Designing a minibinder for an ASCH domain protein

How does a small protein grip a surface where acidic side chains, which are comfortable in water, lie among greasy ones and beside an exposed stretch of backbone? That is the problem posed by this site on an ASCH domain protein from unclassified Caudoviricetes. Every structure and outcome we discuss is computed, and none is measured.

The target sequence is: MKQITLTDSNFKKLGKLKKSTIRLGVKDYMVGRTEIVNVETHEKVPCFIRNIELITVRELDHCHAMRDGFHSLGELLKELRKHYGTLKPDDWVTVVSFSAKTPKPYGDTP

Our starting binder, and first lead, is: GIVLMIPSKRMTVTVDDDTRTITVLNKRTGETRQYDRRGARRRPSERELEAAGRAILAVMEARAARKAAAQ

Modelled complex:
Amino acid sequence: MKQITLTDSNFKKLGKLKKSTIRLGVKDYMVGRTEIVNVETHEKVPCFIRNIELITVRELDHCHAMRDGFHSLGELLKELRKHYGTLKPDDWVTVVSFSAKTPKPYGDTP
Amino acid sequence: GIVLMIPSKRMTVTVDDDTRTITVLNKRTGETRQYDRRGARRRPSERELEAAGRAILAVMEARAARKAAAQ
């Protein structure tokens, strides 16, 4: 089963509002049990992928951004452009929705 | 029901308006892959759908190859 890989900053959002991840292109995810991996610390948490949505960049909305752990669509799009460069409105994105176990607290500081 | 079907030599790409999904049948393996499209605000063109289908087929073939190599 393909794992979900996240940066440390995005991994730390799993204890809060992050219920999805958004990837540019068509990505190879399937409904079922897997793990989310922090690519920087190698920490893992169990998750269940509930849904895999294929839509375009143009079709991303505020709800997608909030579920992904951002405060606005603008913030989400800025982050995606930082990672992928130019985003065309008709580019495909894969939205992976999941339930994840909360990561362990990071010492006494969140 | 199915509102768009694009058959080709290697695959069939289907859009179902009731389930709000896109499905690819890999004709070589008989396997299918389905993605949700409930956030979609318009029906993709035939060209867009064929491009999505080819990308989905590519990930299906890559997974099949990894599976074979691991056995």

We begin in a binder loop with Arg37 to Asp. The arginine hydrogen-bonds to the backbone of target Leu54 and rests against target Trp92. With this replacement, the binder's predicted hold loosens sharply. No reliable bound arrangement emerges, so we can only suspect that a short acid suits this acidic surface poorly.

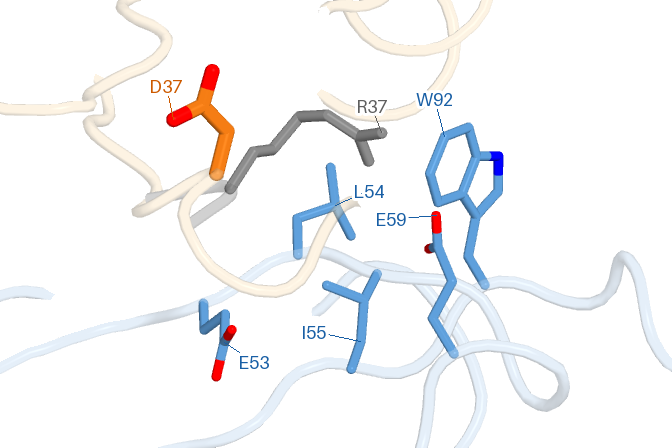
Binder Arg37 to Asp, with the old side chain gray, the new one orange, and target residues including Leu54, Glu59 and Trp92 blue. Only one of the repeated predictions is pictured each time, with dashes for its possible hydrogen bonds; the text follows the consensus of the predictions, so the two can differ.

The next variant pairs Ala40 to Asp with Arg41 to Tyr in the same loop. The alanine only grazes the target, while the arginine hydrogen-bonds with target Arg58 and Glu59. In silico, the pair should lower affinity greatly. Both new residues merely brush the target. Lost hydrogen bonds and added negative charge are plausible causes, but we cannot separate them.

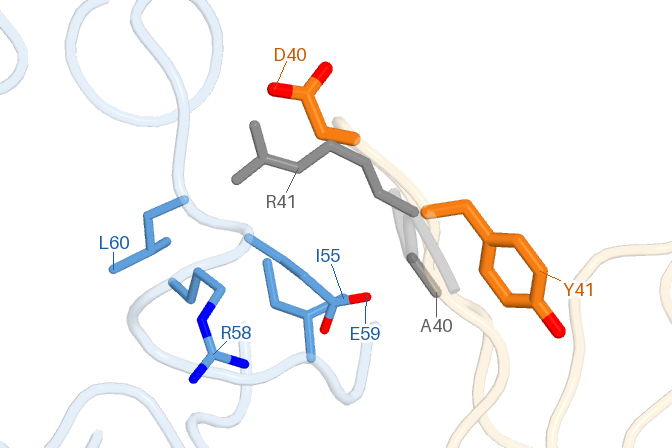
Binder Ala40 to Asp and Arg41 to Tyr, near target Ile55, Arg58 and Glu59.

On the binder's fourth strand, we try Tyr35 to Trp. The tyrosine touches target Val26, Ile52 and Leu54 and hydrogen-bonds to the backbone of target Lys27. In the model, this seems to hurt binding badly. The binder has no dependable placement, perhaps because the larger ring cannot reproduce tyrosine's fit and hydrogen bond.

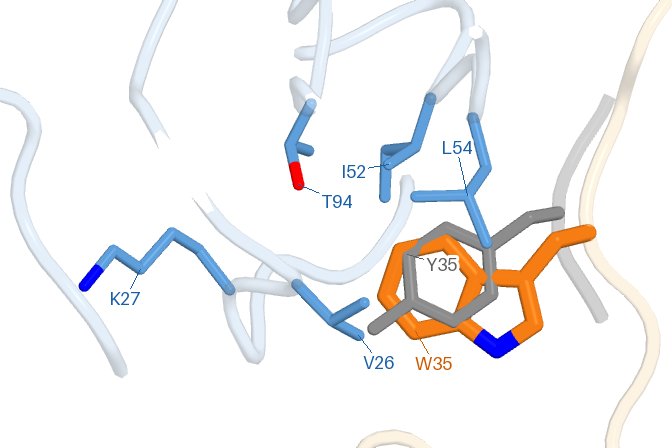
Binder Tyr35 to Trp, among target Val26, Lys27, Ile52 and Leu54.

Back in the binder loop, consider Gly39 to Ser. The glycine offers a backbone hydrogen bond to target Glu53. Assessed computationally, this variant outperforms the starting design and becomes the current lead. Serine keeps that bond, adds side-chain hydrogen bonds to target Glu53 and His64, and touches target Ile55. Nearby, binder Arg37 gains a salt bridge to target Glu59, and the backbone of binder Arg38 bonds to target Glu53. The hydroxyl probably helps seat the loop.

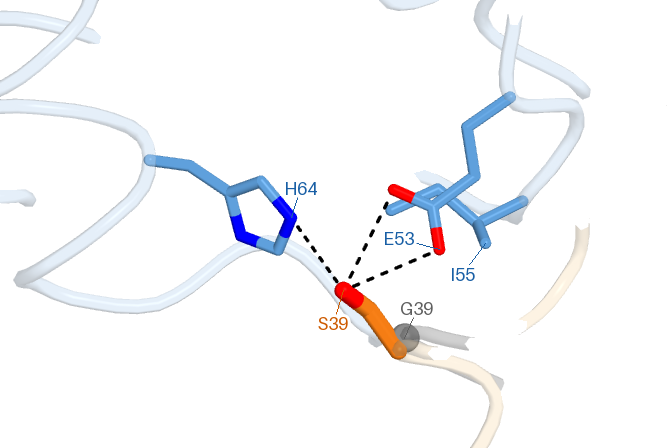
Binder Gly39 to Ser, beside target Glu53, Ile55 and His64.

Now take binder Ser39 to Ala, removing the hydroxyl that reaches target Glu53 and His64. As a result, predicted affinity decreases steeply. Alanine retains the backbone bond and the contact with target Ile55, but the side-chain hydrogen bonds go, along with the neighbors' new interactions. That points to the hydroxyl as the useful part, and we keep serine.

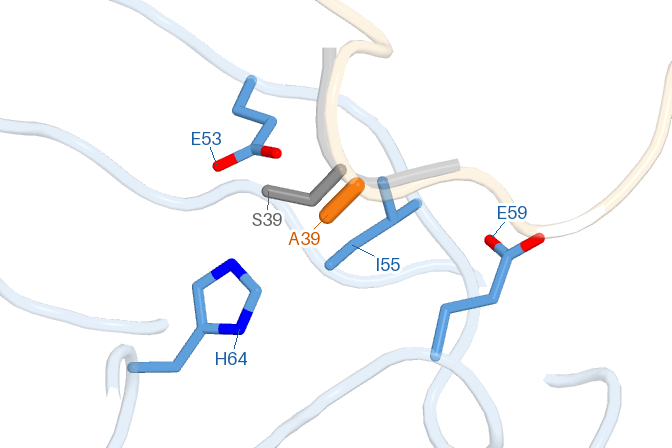
Binder Ser39 to Ala, with target Glu53, Ile55, Glu59 and His64.

What about binder Tyr35 to His, where tyrosine spans target Val26, Lys27, Ile52 and Leu54? With histidine, the modelled grip slackens greatly. Of those partners only Leu54 remains, and new contacts elsewhere do not compensate. The smaller, more polar ring apparently cannot cover the patch or reach the target backbone.

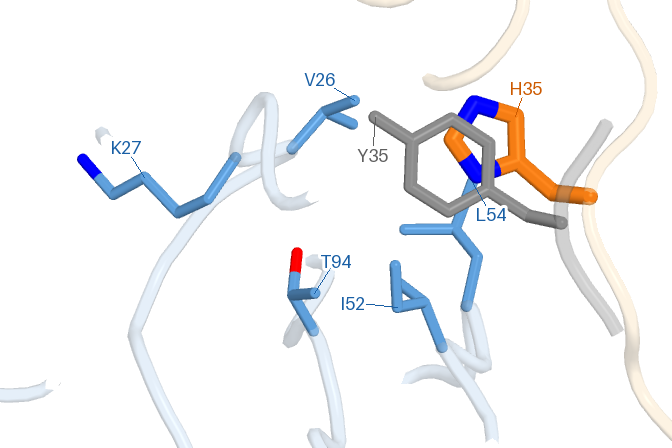
Binder Tyr35 to His, facing target Val26, Lys27, Ile52 and Leu54.

Next we combine binder Asp36 to Met with Ala40 to Gln. The aspartate pairs its strand backbone with target Ile52 and Leu54, hydrogen-bonds to target Asn51, and lies against the like-charged target Glu53. The alanine makes little contact. In silico, these replacements should lower affinity substantially. Methionine preserves the backbone pairing but loses the bond to Asn51, while glutamine only skims target Glu59. That lost bond may matter, though either replacement could contribute.

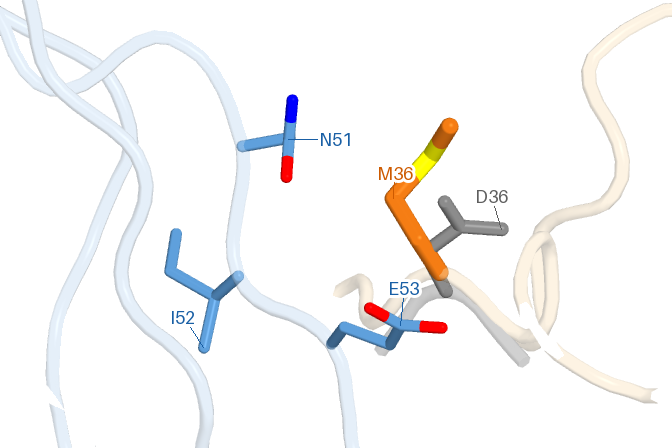
Binder Asp36 to Met, alongside target Asn51, Ile52 and Glu53.

Another variant joins Arg33 to Tyr, on the binder's strand, with Glu48 to Asp, on its helix. The arginine forms a salt bridge with target Asp28 and touches target Met30, while the glutamate sits near target Asp90. The combination seems to hurt predicted binding. Tyrosine bonds to the backbone of target Tyr29, and the aspartate's backbone bonds to target Trp92. However, the salt bridge is gone and two acids remain close together, which may explain the decline.

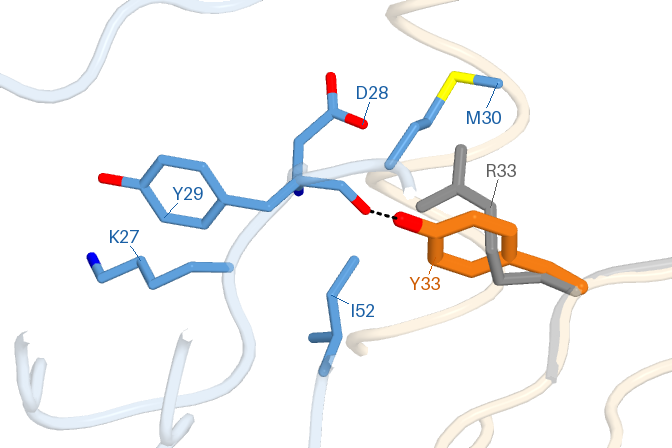
Binder Arg33 to Tyr, near target Asp28, Tyr29 and Met30.

We then try binder Glu48 to Pro, replacing that acid near target Asp90. On computed assessment, the variant falls far behind the current lead. There is no trustworthy complex to inspect. Proline lacks a backbone amide hydrogen and restricts the chain, so it may disturb the local geometry.

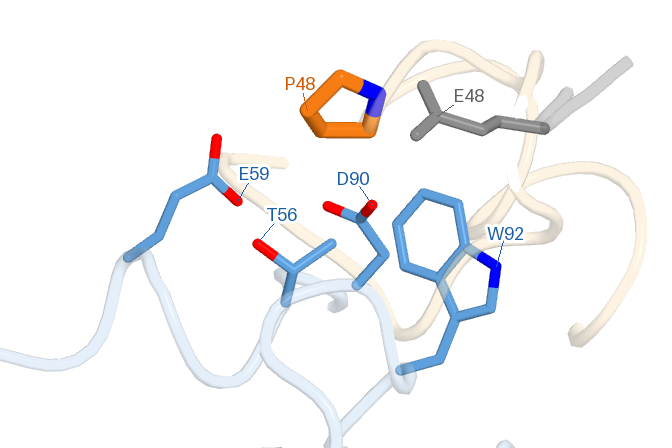
Binder Glu48 to Pro, overlaid on the earlier design's pose near target Asp90 and Trp92.

Farther along the binder's helix comes Val59 to Phe. In the current lead, the valine touches target Asp28. As a result of this replacement, expected affinity increases, and we carry it forward. The ring lies across target Val26, Lys27 and Asp28, and that broader coverage is the likely benefit. Contacts also shift elsewhere, with binder Glu48 gaining contact with target Trp92 as binder Arg37 loses it.

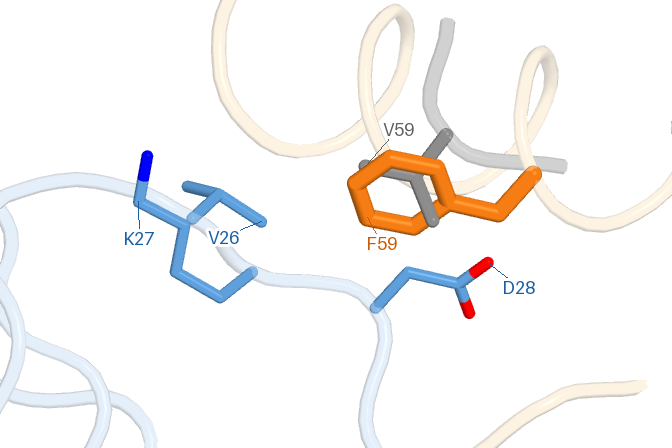
Binder Val59 to Phe, beside target Val26, Lys27 and Asp28.

Now we pair Arg42 to Phe in the binder loop with Glu48 to Arg in the helix. The old arginine lies near target Arg58 and bonds through its backbone to target Glu59. The glutamate lies near target Asp90 and engages target Trp92. With both replacements, the predicted hold tightens, giving us a new lead. Phenylalanine rests against Arg58 and Glu59, the new arginine against Asp90 and Trp92, and the backbone bonds persist. Relief of like-charge repulsion is plausible at both places, but this variant cannot divide the credit.

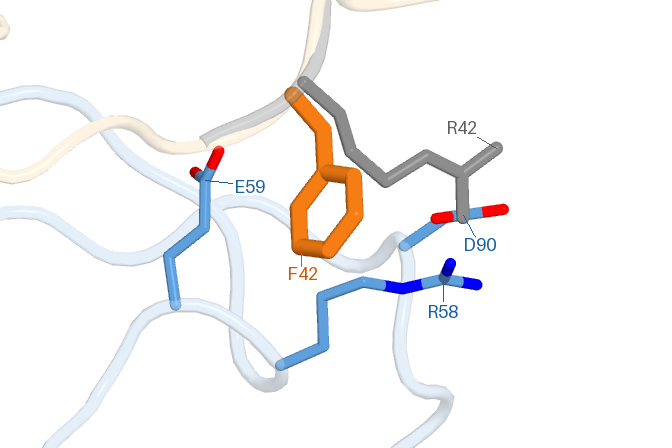
Binder Arg42 to Phe, with target Arg58, Glu59 and Asp90.

We return to binder Asp36 to Met, this time alone. The aspartate still bonds to target Asn51 and touches target Glu53. In silico, the replacement should lower affinity. Methionine keeps the backbone pairing but leaves Asn51, and binder Arg38 and Ser39 lose their hydrogen bonds to Glu53. Aspartate may therefore help align the adjoining loop.

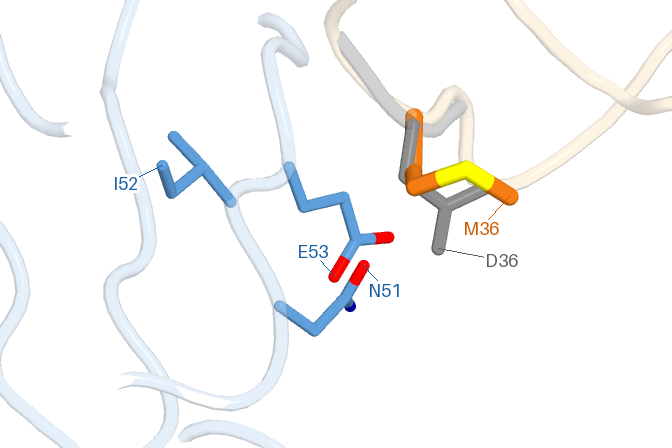
Binder Asp36 to Met, opposite target Asn51, Ile52 and Glu53.

Consider binder Arg48 to His, where arginine leans on target Asp90 and Trp92. This seems not to matter for modelled binding, and the current lead keeps arginine. Histidine makes the same contacts, including the backbone bond to Trp92. Since histidine is usually mostly neutral, a full positive charge appears unnecessary here.

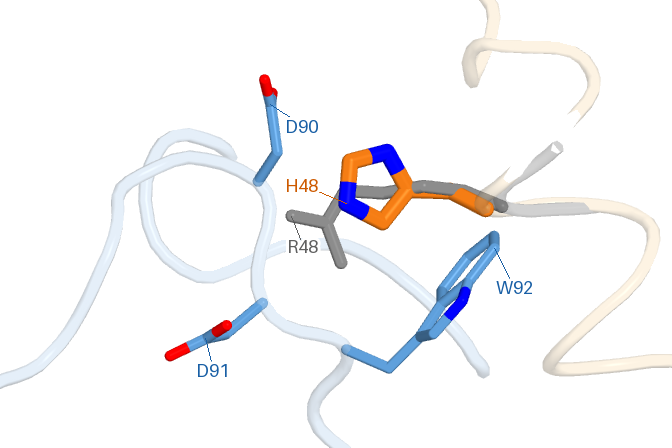
Binder Arg48 to His, near target Asp90, Asp91 and Trp92.

Binder Asp36 to Ile puts a branched side chain where the acid meets target Asn51 and Glu53. Assessed in the model, this variant underperforms the current lead. Isoleucine touches both and preserves the strand pairing, but the hydrogen bond to Asn51 and the loop's bonds to Glu53 disappear. As with methionine, nonpolar contact seems a poor substitute.

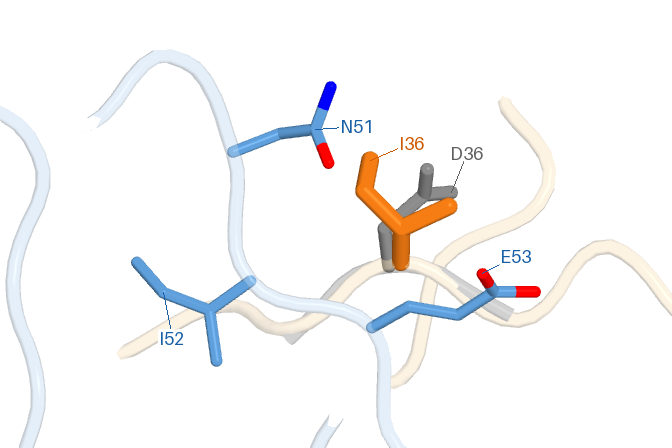
Binder Asp36 to Ile, alongside target Asn51, Ile52 and Glu53.

In the binder's helix, Ile56 to Val shortens a side chain that touches target Val26. As a result, computed affinity decreases sharply. Valine scarcely reaches target Val26 or Leu54. Binder Ile22 also leaves Leu54, and binder Arg33 loses its bonds to target Asp28 and Tyr29. That extra carbon may help position the surrounding interface.

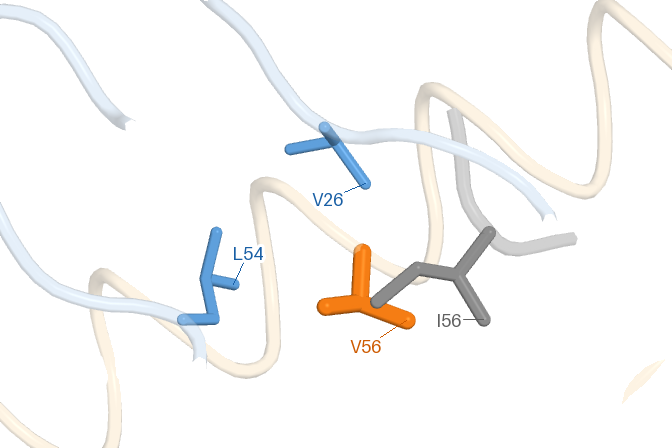
Binder Ile56 to Val, facing target Val26 and Leu54.

Now take binder Arg48 to Glu, restoring the original residue where arginine contacts target Asp90 and Trp92. With this replacement, the predicted hold loosens drastically, and no credible bound arrangement remains. Repulsion from Asp90 is a reasonable guess, although earlier leads tolerate this glutamate, and the contacts do not explain the difference. Binder Phe42 is still present, so it evidently cannot deliver the earlier gain alone.

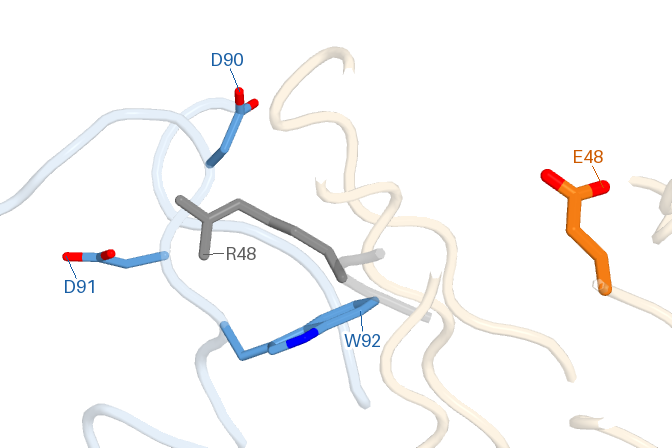
Binder Arg48 to Glu, overlaid on the earlier design's pose near target Asp90, Asp91 and Trp92.

The best design overall carries Gly39 to Ser, Arg42 to Phe, Glu48 to Arg and Val59 to Phe. It is predicted to bind far better than the start, with a confidently modelled interface.

Its sequence is: GIVLMIPSKRMTVTVDDDTRTITVLNKRTGETRQYDRRSARFRPSERRLEAAGRAILAFMEARAARKAAAQ

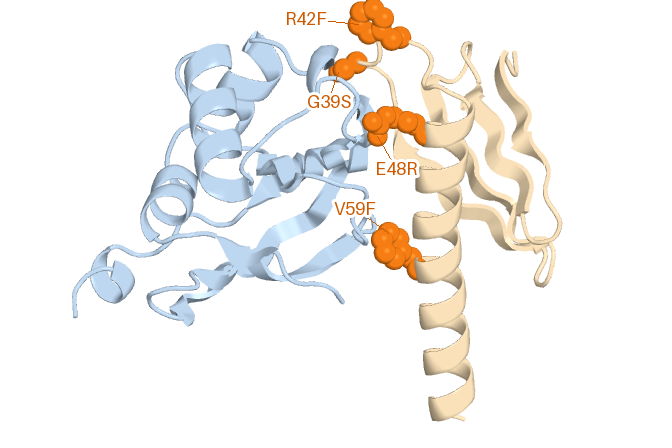
The whole final complex, with the target pale blue, the binder pale orange, and side chains that differ from the start as orange spheres.

So what does this target want? The predictions favor a binder strand paired with the backbone of target Ile52 and Leu54. On that strand, they prefer tyrosine at 35, for its ring and hydrogen bond, and aspartate at 36, bonded to target Asn51 despite the acid nearby. In the binder loop, they favor a serine hydroxyl at 39 for target Glu53 and His64, and arginine over aspartate at 37. Binder Arg33 and Arg41 also look worth keeping, though each is replaced only in a pair.

On the binder's helix, the predictions favor the full reach of isoleucine at 56 and a broad ring at 59, both against target Val26. Arginine or histidine suits binder position 48, beside target Asp90 and Trp92, in company with phenylalanine at 42, whose own contribution is unresolved. They disfavor proline at 48, glutamate there alongside Phe42, tryptophan or histidine at 35, greasy replacements at 36, and trimming the side chain at 39 or 56.